# Refining a minibinder against a Donghicola acetyltransferase

The target was a putative acetyltransferase from Donghicola, possibly one domain of the full protein.

Target sequence: MSAQLTLAVSEDYPRLAPLMEALDIEIGVAHDAVAREAAIMPLLEGSPLGAVYIIGPTRAPIGFLVMTLTWSLDYGGIMASVREIYVRPGVRGRGIAPEALTALVAPLRAGGVRALGIEIDPSNSTGQSVYARALFQPRPSVSMMVRKL

Starting binder, 94 residues: PSFAREAVEKAAALGDLKSLKEGRAALKHQFIDGFDPDADDLDEQDAELNELYDQLTSAIQAAIAKATTPDEAMQLAQLFLMAEKVNASWKRLQ

Predicted complex (target, then binder):
Amino acid sequence: MSAQLTLAVSEDYPRLAPLMEALDIEIGVAHDAVAREAAIMPLLEGSPLGAVYIIGPTRAPIGFLVMTLTWSLDYGGIMASVREIYVRPGVRGRGIAPEALTALVAPLRAGGVRALGIEIDPSNSTGQSVYARALFQPRPSVSMMVRKL
Amino acid sequence: PSFAREAVEKAAALGDLKSLKEGRAALKHQFIDGFDPDADDLDEQDAELNELYDQLTSAIQAAIAKATTPDEAMQLAQLFLMAEKVNASWKRLQ
Repeated sequence: MSAQLTLAVSEDYPRLAPLMEALDIEIGVAHDAVAREAAIMPLLEGSPLGAVYIIGPTRAPIGFLVMTLTWSLDYGGIMASVREIYVRPGVRGRGIAPEALTALVAPLRAGGVRALGIEIDPSNSTGQSVYARALFQPRPSVSMMVRKL
Repeated sequence: PSFAREAVEKAAALGDLKSLKEGRAALKHQFIDGFDPDADDLDEQDAELNELYDQLTSAIQAAIAKATTPDEAMQLAQLFLMAEKVNASWKRLQ
């Protein structure tokens, strides 16, 4: 079964919400359903700042990814950044995540996007190998420090 | 011609950001906001949306190729994504 990638809309949220909760549990983040919905719904409804994609059948998704758009100095143009990517544990190891990331390339290029990045846990060496096979390369000279406002 | 067709054809002819934004808004208004699941011409509407969506996204891509400022490039990339969301919404309603 090849990975299907579909741009999500607000009517998809009930099917996405359990997957987002599962991701939060898996990474050890306290799941706040109200805050999650508030953060995601604008991306489903038409915000120009990003999008959510369904991985797998739209009526029975096996995963999702969340993407935002920013201006990149490094690439001199619009960059898309995958902020989250999740595939159900039972179907992992089948190349679904790298296939989904690769499926983003054509529509992003069509929209004028110059680069595609992904946020990864630096301790996840298996994940790094997977993304390298999808032609992602690390940016070793930078890290992010955050001050909440 | 339909409201959306007129707006999208104008956007394709002018190619400026304002007209392209109006074309996307017209698609959403006519096909998403005006959606009637009981209409007897949904197949014809689907064909019209597919045609106009292709015309609009092609016009946005042409504008992207011509963009000369970062702000223009960003707004066009965002508009392309917003147009894709209209098409995705239509497919969910079907």

The site combined hydrophobic side chains, including the target's L7, P48, W71 and I78, with accessible backbone around L43 to G50 and A110 to G112. The binder covered it mainly with helix 4, helped by helix 3. All structures and outcomes here came from prediction, so effects on binding are plausible estimates rather than measurements.

Each round made one change to the incumbent, the best design so far.

## 1. Position 55

Changing Q to K at position 55 left the design about level by the score. Neither side chain made steady contact with the target from this spot on helix 3, so the added charge presumably had no partner. The starting design remained the incumbent.

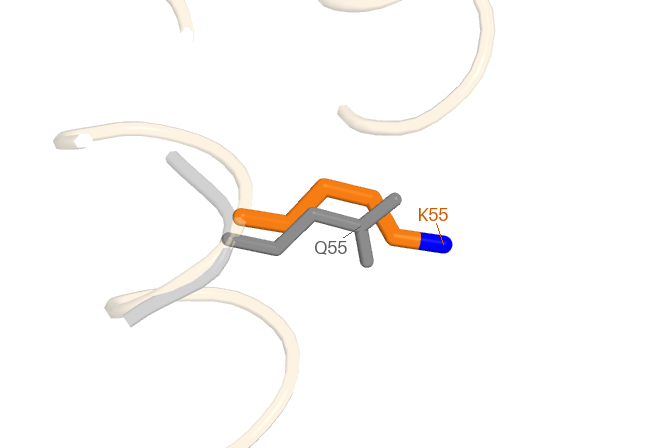
Q to K at position 55, with no target residue near enough to draw; close-ups show the old side chain in gray, the new in orange and target residues in blue. Only one of the repeated predictions is pictured each time, with dashes for its possible hydrogen bonds; the discussion ignores those that don't recur across predictions.

## 2. Position 77

The change from A to S at position 77, on helix 4, was far superior by the score. Serine kept alanine's contact with the target's I78 and added a hydrogen bond to the backbone of G111. Its hydroxyl probably supplied a polar link while demanding little extra room. This design became the incumbent.

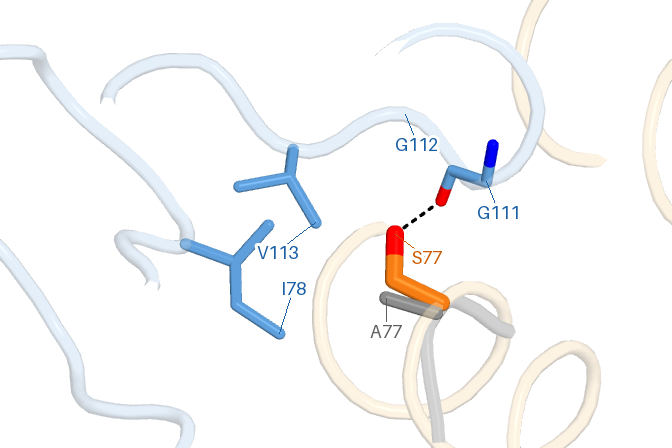
A to S at position 77, with the target's I78, G111, G112 and V113.

## 3. Position 74

Replacing M with F at position 74 gave an inferior design by the score. In the incumbent, this helix 4 methionine rested against the target's W71; phenylalanine touched T70 and I78 as well. A rigid ring may have fitted less comfortably than a flexible chain, despite its wider reach. Methionine stayed.

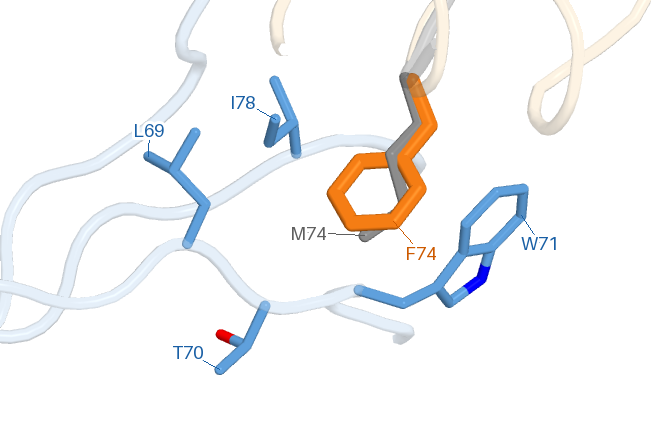
M to F at position 74, with the target's L69, T70, W71 and I78.

## 4. Position 71

With D changed to M at position 71, the design was far inferior by the score. The aspartate, on helix 4, had no lasting target contact, yet the variant could not be placed reliably on the target. The contacts did not explain this, and the change was dropped.

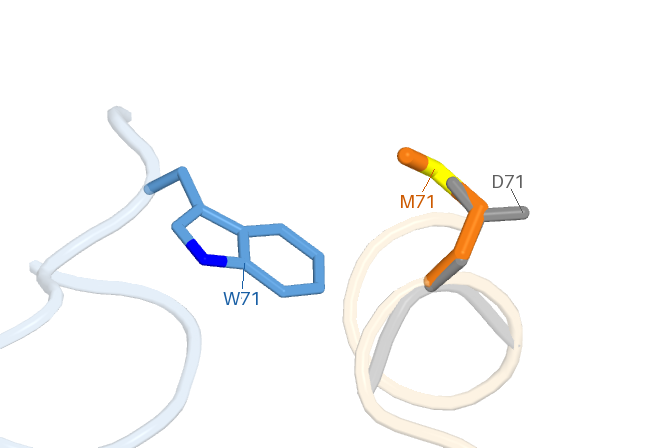
D to M at position 71, overlaid on the earlier design's pose, with the target's W71.

## 5. Position 80

Swapping F for T at position 80 proved far inferior by the score. From helix 4, phenylalanine had covered the target's A110 and G111, whereas threonine reached only G111. The binder's Q61 also lost its hydrogen bond to the A110 backbone, although its K85 gained contact with the target's L7. The broad ring probably steadied this edge of the interface, and it was retained.

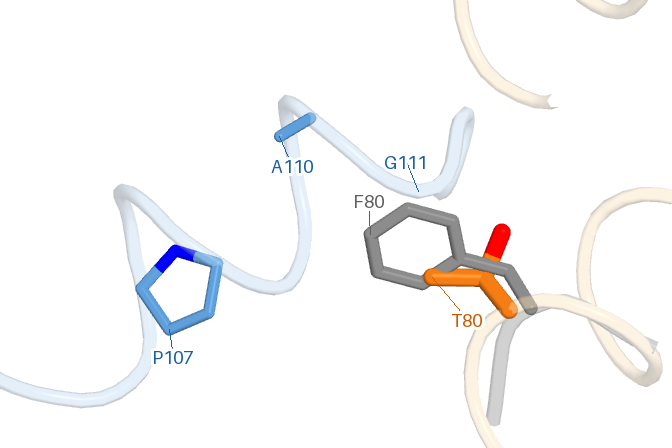
F to T at position 80, with the target's P107, A110 and G111.

## 6. Position 70

The change from P to M at position 70 was far inferior by the score. Both residues lay against the target's W71, but the binder shifted its pose with methionine. Proline restricts the backbone and offers a compact ring to an aromatic neighbour, either of which may have helped seat helix 4. The incumbent stood.

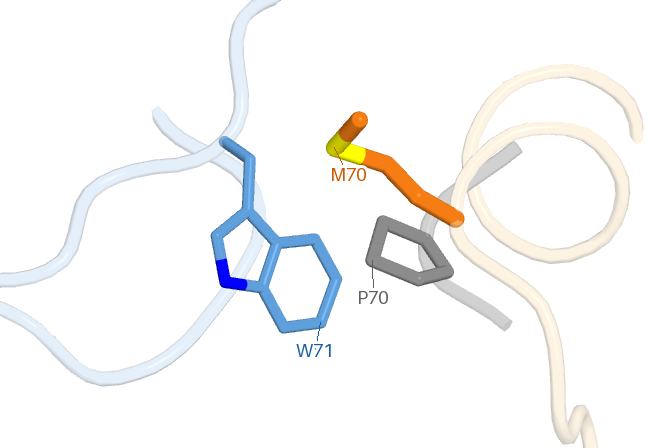
P to M at position 70, with the old binder overlaid on the new pose and the target's W71 drawn.

## 7. Position 85

Exchanging K for R at position 85 made the design inferior by the score. The helix 4 lysine hydrogen bonded to the target's backbone at L43, E45, S47 and G50, and touched A51. Arginine bonded to G46 in place of E45 and leaned on G46 instead of A51. Lysine's compact charged tip probably suited this cluster of backbone oxygens better than a broad, flat group, and it stayed.

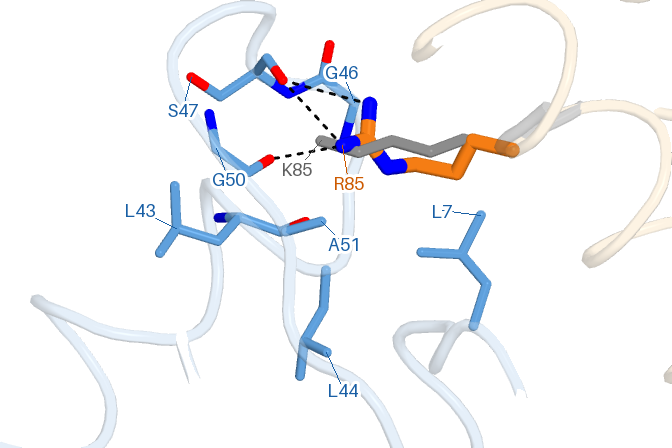
K to R at position 85, with the target's L7, L43, L44, G46, S47, G50 and A51.

## 8. Position 78

By the score, changing Q to F at position 78 was inferior. Glutamine, on helix 4, lay against the target's P48, and phenylalanine extended that contact to L69 and I78. The extra hydrophobic contact brought no advantage, for reasons the contacts left unclear. Glutamine was kept.

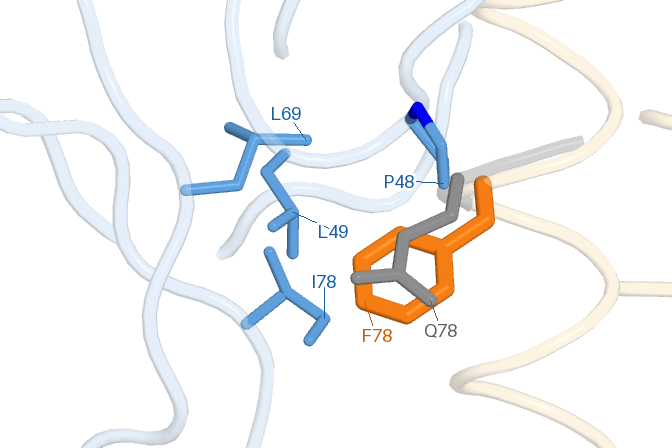
Q to F at position 78, with the target's P48, L49, L69 and I78.

## 9. Position 70

Changing P to L at position 70 produced a far inferior design by the score. Proline had sat against the target's W71, but with leucine no dependable pose emerged. Together with the methionine result, this suggested that proline's shape or rigidity mattered beyond its hydrophobicity. The incumbent was unchanged.

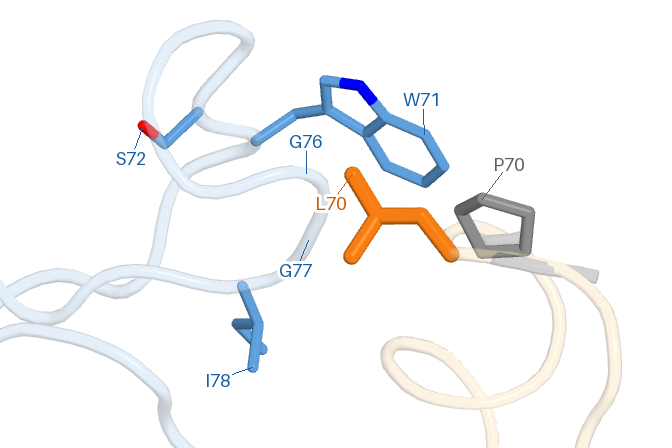
P to L at position 70, overlaid on the earlier design's pose, with the target's W71, S72, G76, G77 and I78.

## 10. Position 78

The swap of Q for E at position 78 came out inferior by the score. Both touched the target's P48, so the contacts offered no explanation. With phenylalanine also disfavored, this spot may have preferred a neutral, polar side chain of moderate size. Glutamine again stayed.

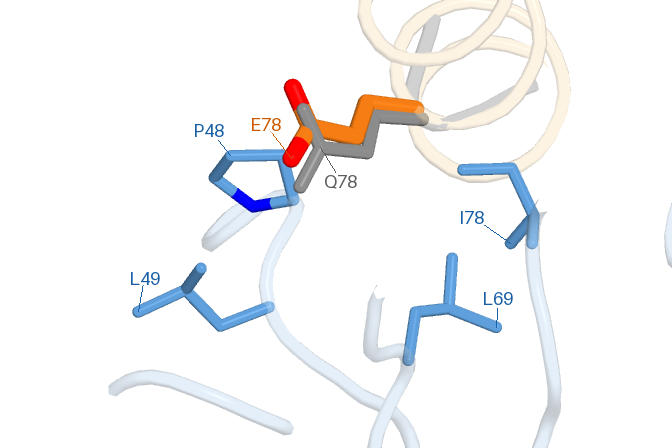
Q to E at position 78, with the target's P48, L49, L69 and I78.

## 11. Position 85

Turning K to Y at position 85 left the design far inferior by the score. Tyrosine touched the target's V9, L44, E45 and G46, but lysine's network of backbone hydrogen bonds gave way to a bond with L44. A bulky, neutral ring apparently could not replace the charged tip, and it was discarded.

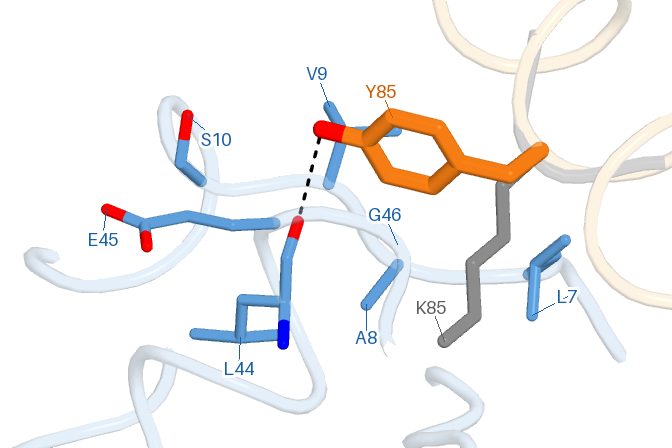
K to Y at position 85, with the target's L7, A8, V9, S10, L44, E45 and G46.

## 12. Position 84

Changing E to D at position 84 was far inferior by the score. The helix 4 glutamate only grazed the target's L7 and P107, while aspartate pressed against L7. The contacts did not account for so large a loss, though aspartate's lower helix propensity may have contributed. Glutamate remained.

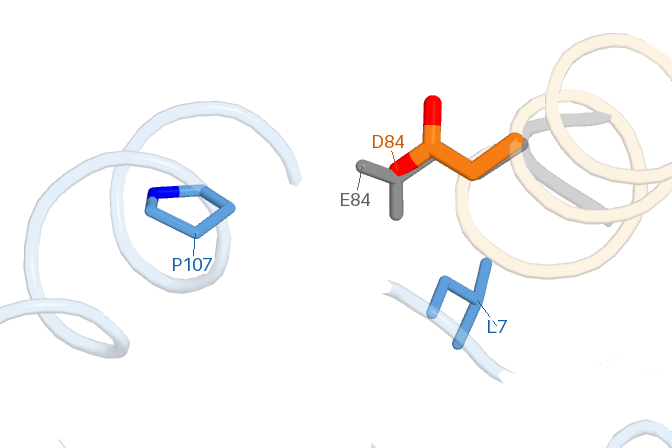
E to D at position 84, with the target's L7 and P107.

## 13. Position 88

The design with A changed to E at position 88 was far inferior by the score. Alanine, on helix 4, had nestled against the target's L7; glutamate found no stable contact, and the pose moved. The binder's I64, M74 and S77 lost contact with the target's G112, W71 and I78, respectively. Instead, the binder's A73 met the target's I78, its Q75 met P48, and its Q78 bonded to the S47 backbone. A larger, charged residue probably could not fit against L7, and alanine was kept.

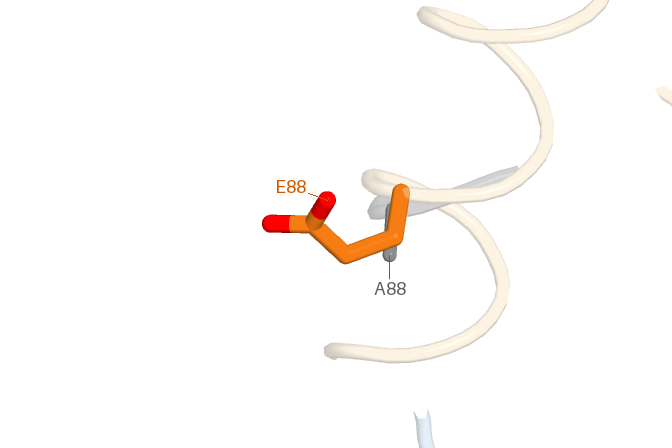
A to E at position 88, with the old binder overlaid on the new pose and no target residue near enough to draw.

## 14. Position 84

Substituting E with I at position 84 ranked far inferior by the score. Glutamate had merely brushed the target's L7 and P107, yet isoleucine left the binder's placement uncertain. Both isoleucine and aspartate branch closer to the backbone than glutamate, which might have disturbed the helix or its fit. The incumbent held.

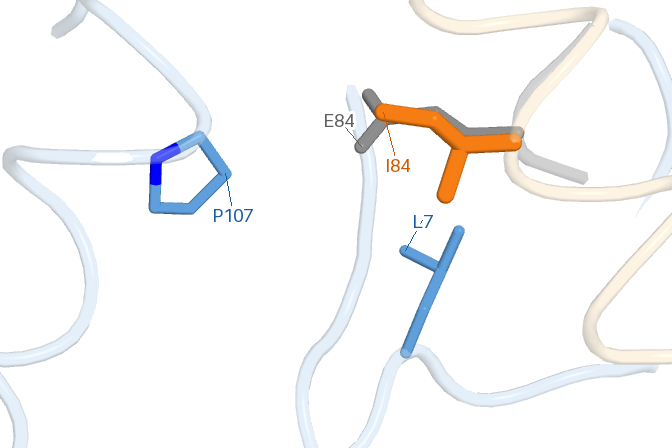
E to I at position 84, overlaid on the earlier design's pose, with the target's L7 and P107.

## 15. Position 74

Going from M to W at position 74 was far inferior by the score. Beyond methionine's contact with the target's W71, tryptophan reached L69, T70 and I78. It fared worse than the smaller phenylalanine, consistent with limited room for rigid bulk. Methionine was retained.

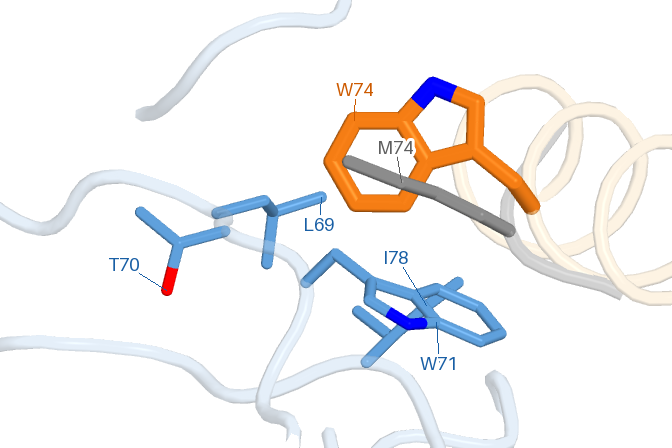
M to W at position 74, with the target's L69, T70, W71 and I78.

## 16. Position 85

The change from K to V at position 85 yielded a far inferior design by the score. Valine touched the target's L7 and G46, but its side chain could make none of lysine's hydrogen bonds. A new bond from the binder's Q78 to the target's P48 backbone evidently did not compensate. Lysine stayed, probably because it served the backbone cluster better than any replacement tried.

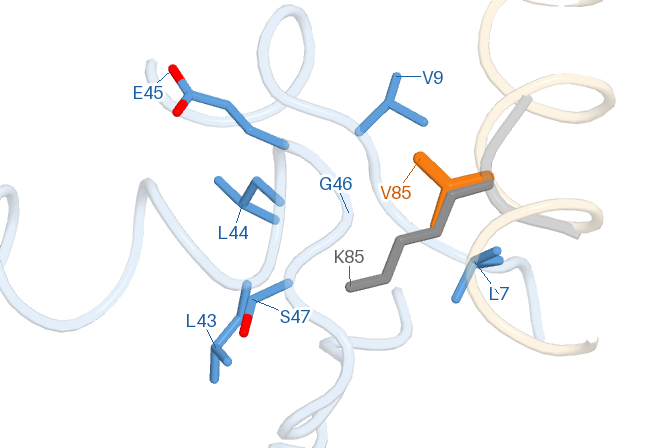
K to V at position 85, with the target's L7, V9, L43, L44, E45, G46 and S47.

## 17. Position 89

Changing S to K at position 89 was superior by the score. The helix 4 serine had scarcely reached the target's V9. Lysine lay against V9 and E11, hydrogen bonded to S10 and formed a salt bridge with E11. Its length and positive charge likely suited this acidic edge, and the variant became the incumbent.

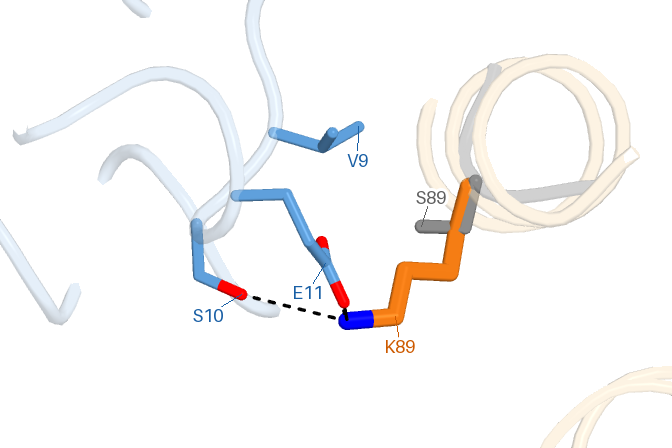
S to K at position 89, with the target's V9, S10 and E11.

## What the target wanted

The best design carried A to S at position 77 and S to K at position 89. It was far superior to the start by the score, with a confidently predicted interface.

Final binder: PSFAREAVEKAAALGDLKSLKEGRAALKHQFIDGFDPDADDLDEQDAELNELYDQLTSAIQAAIAKATTPDEAMQLSQLFLMAEKVNAKWKRLQ

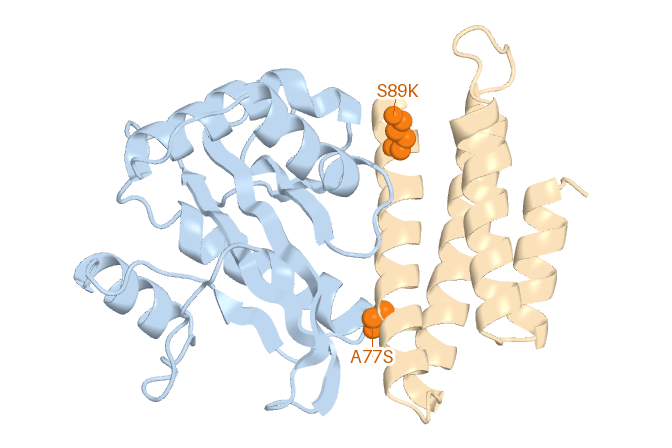
The final complex, with the target in pale blue, the binder in pale orange and side chains that differ from the start as orange spheres.

The predictions favored polar side chains that reached specific partners: the binder's S77 to the target's G111 backbone, K85 to the backbone from L43 to G50, and K89 to S10 and E11. The binder's Q61 and R92, never varied, added a bond to the A110 backbone and a salt bridge with D12, respectively.

For packing, they favored the binder's rigid P70 and flexible M74 against the target's W71, neutral Q78 against P48, aromatic F80 over A110 and G111, and small A88 against L7. The binder's I64, L81 and M82 supplied further, untested hydrophobic contacts.

The predictions argued against aromatic rings at binder positions 74, 78 and 85, and against negative charge at 78 and 88. They also favored keeping the binder's D71 and E84, although neither made much contact with the target.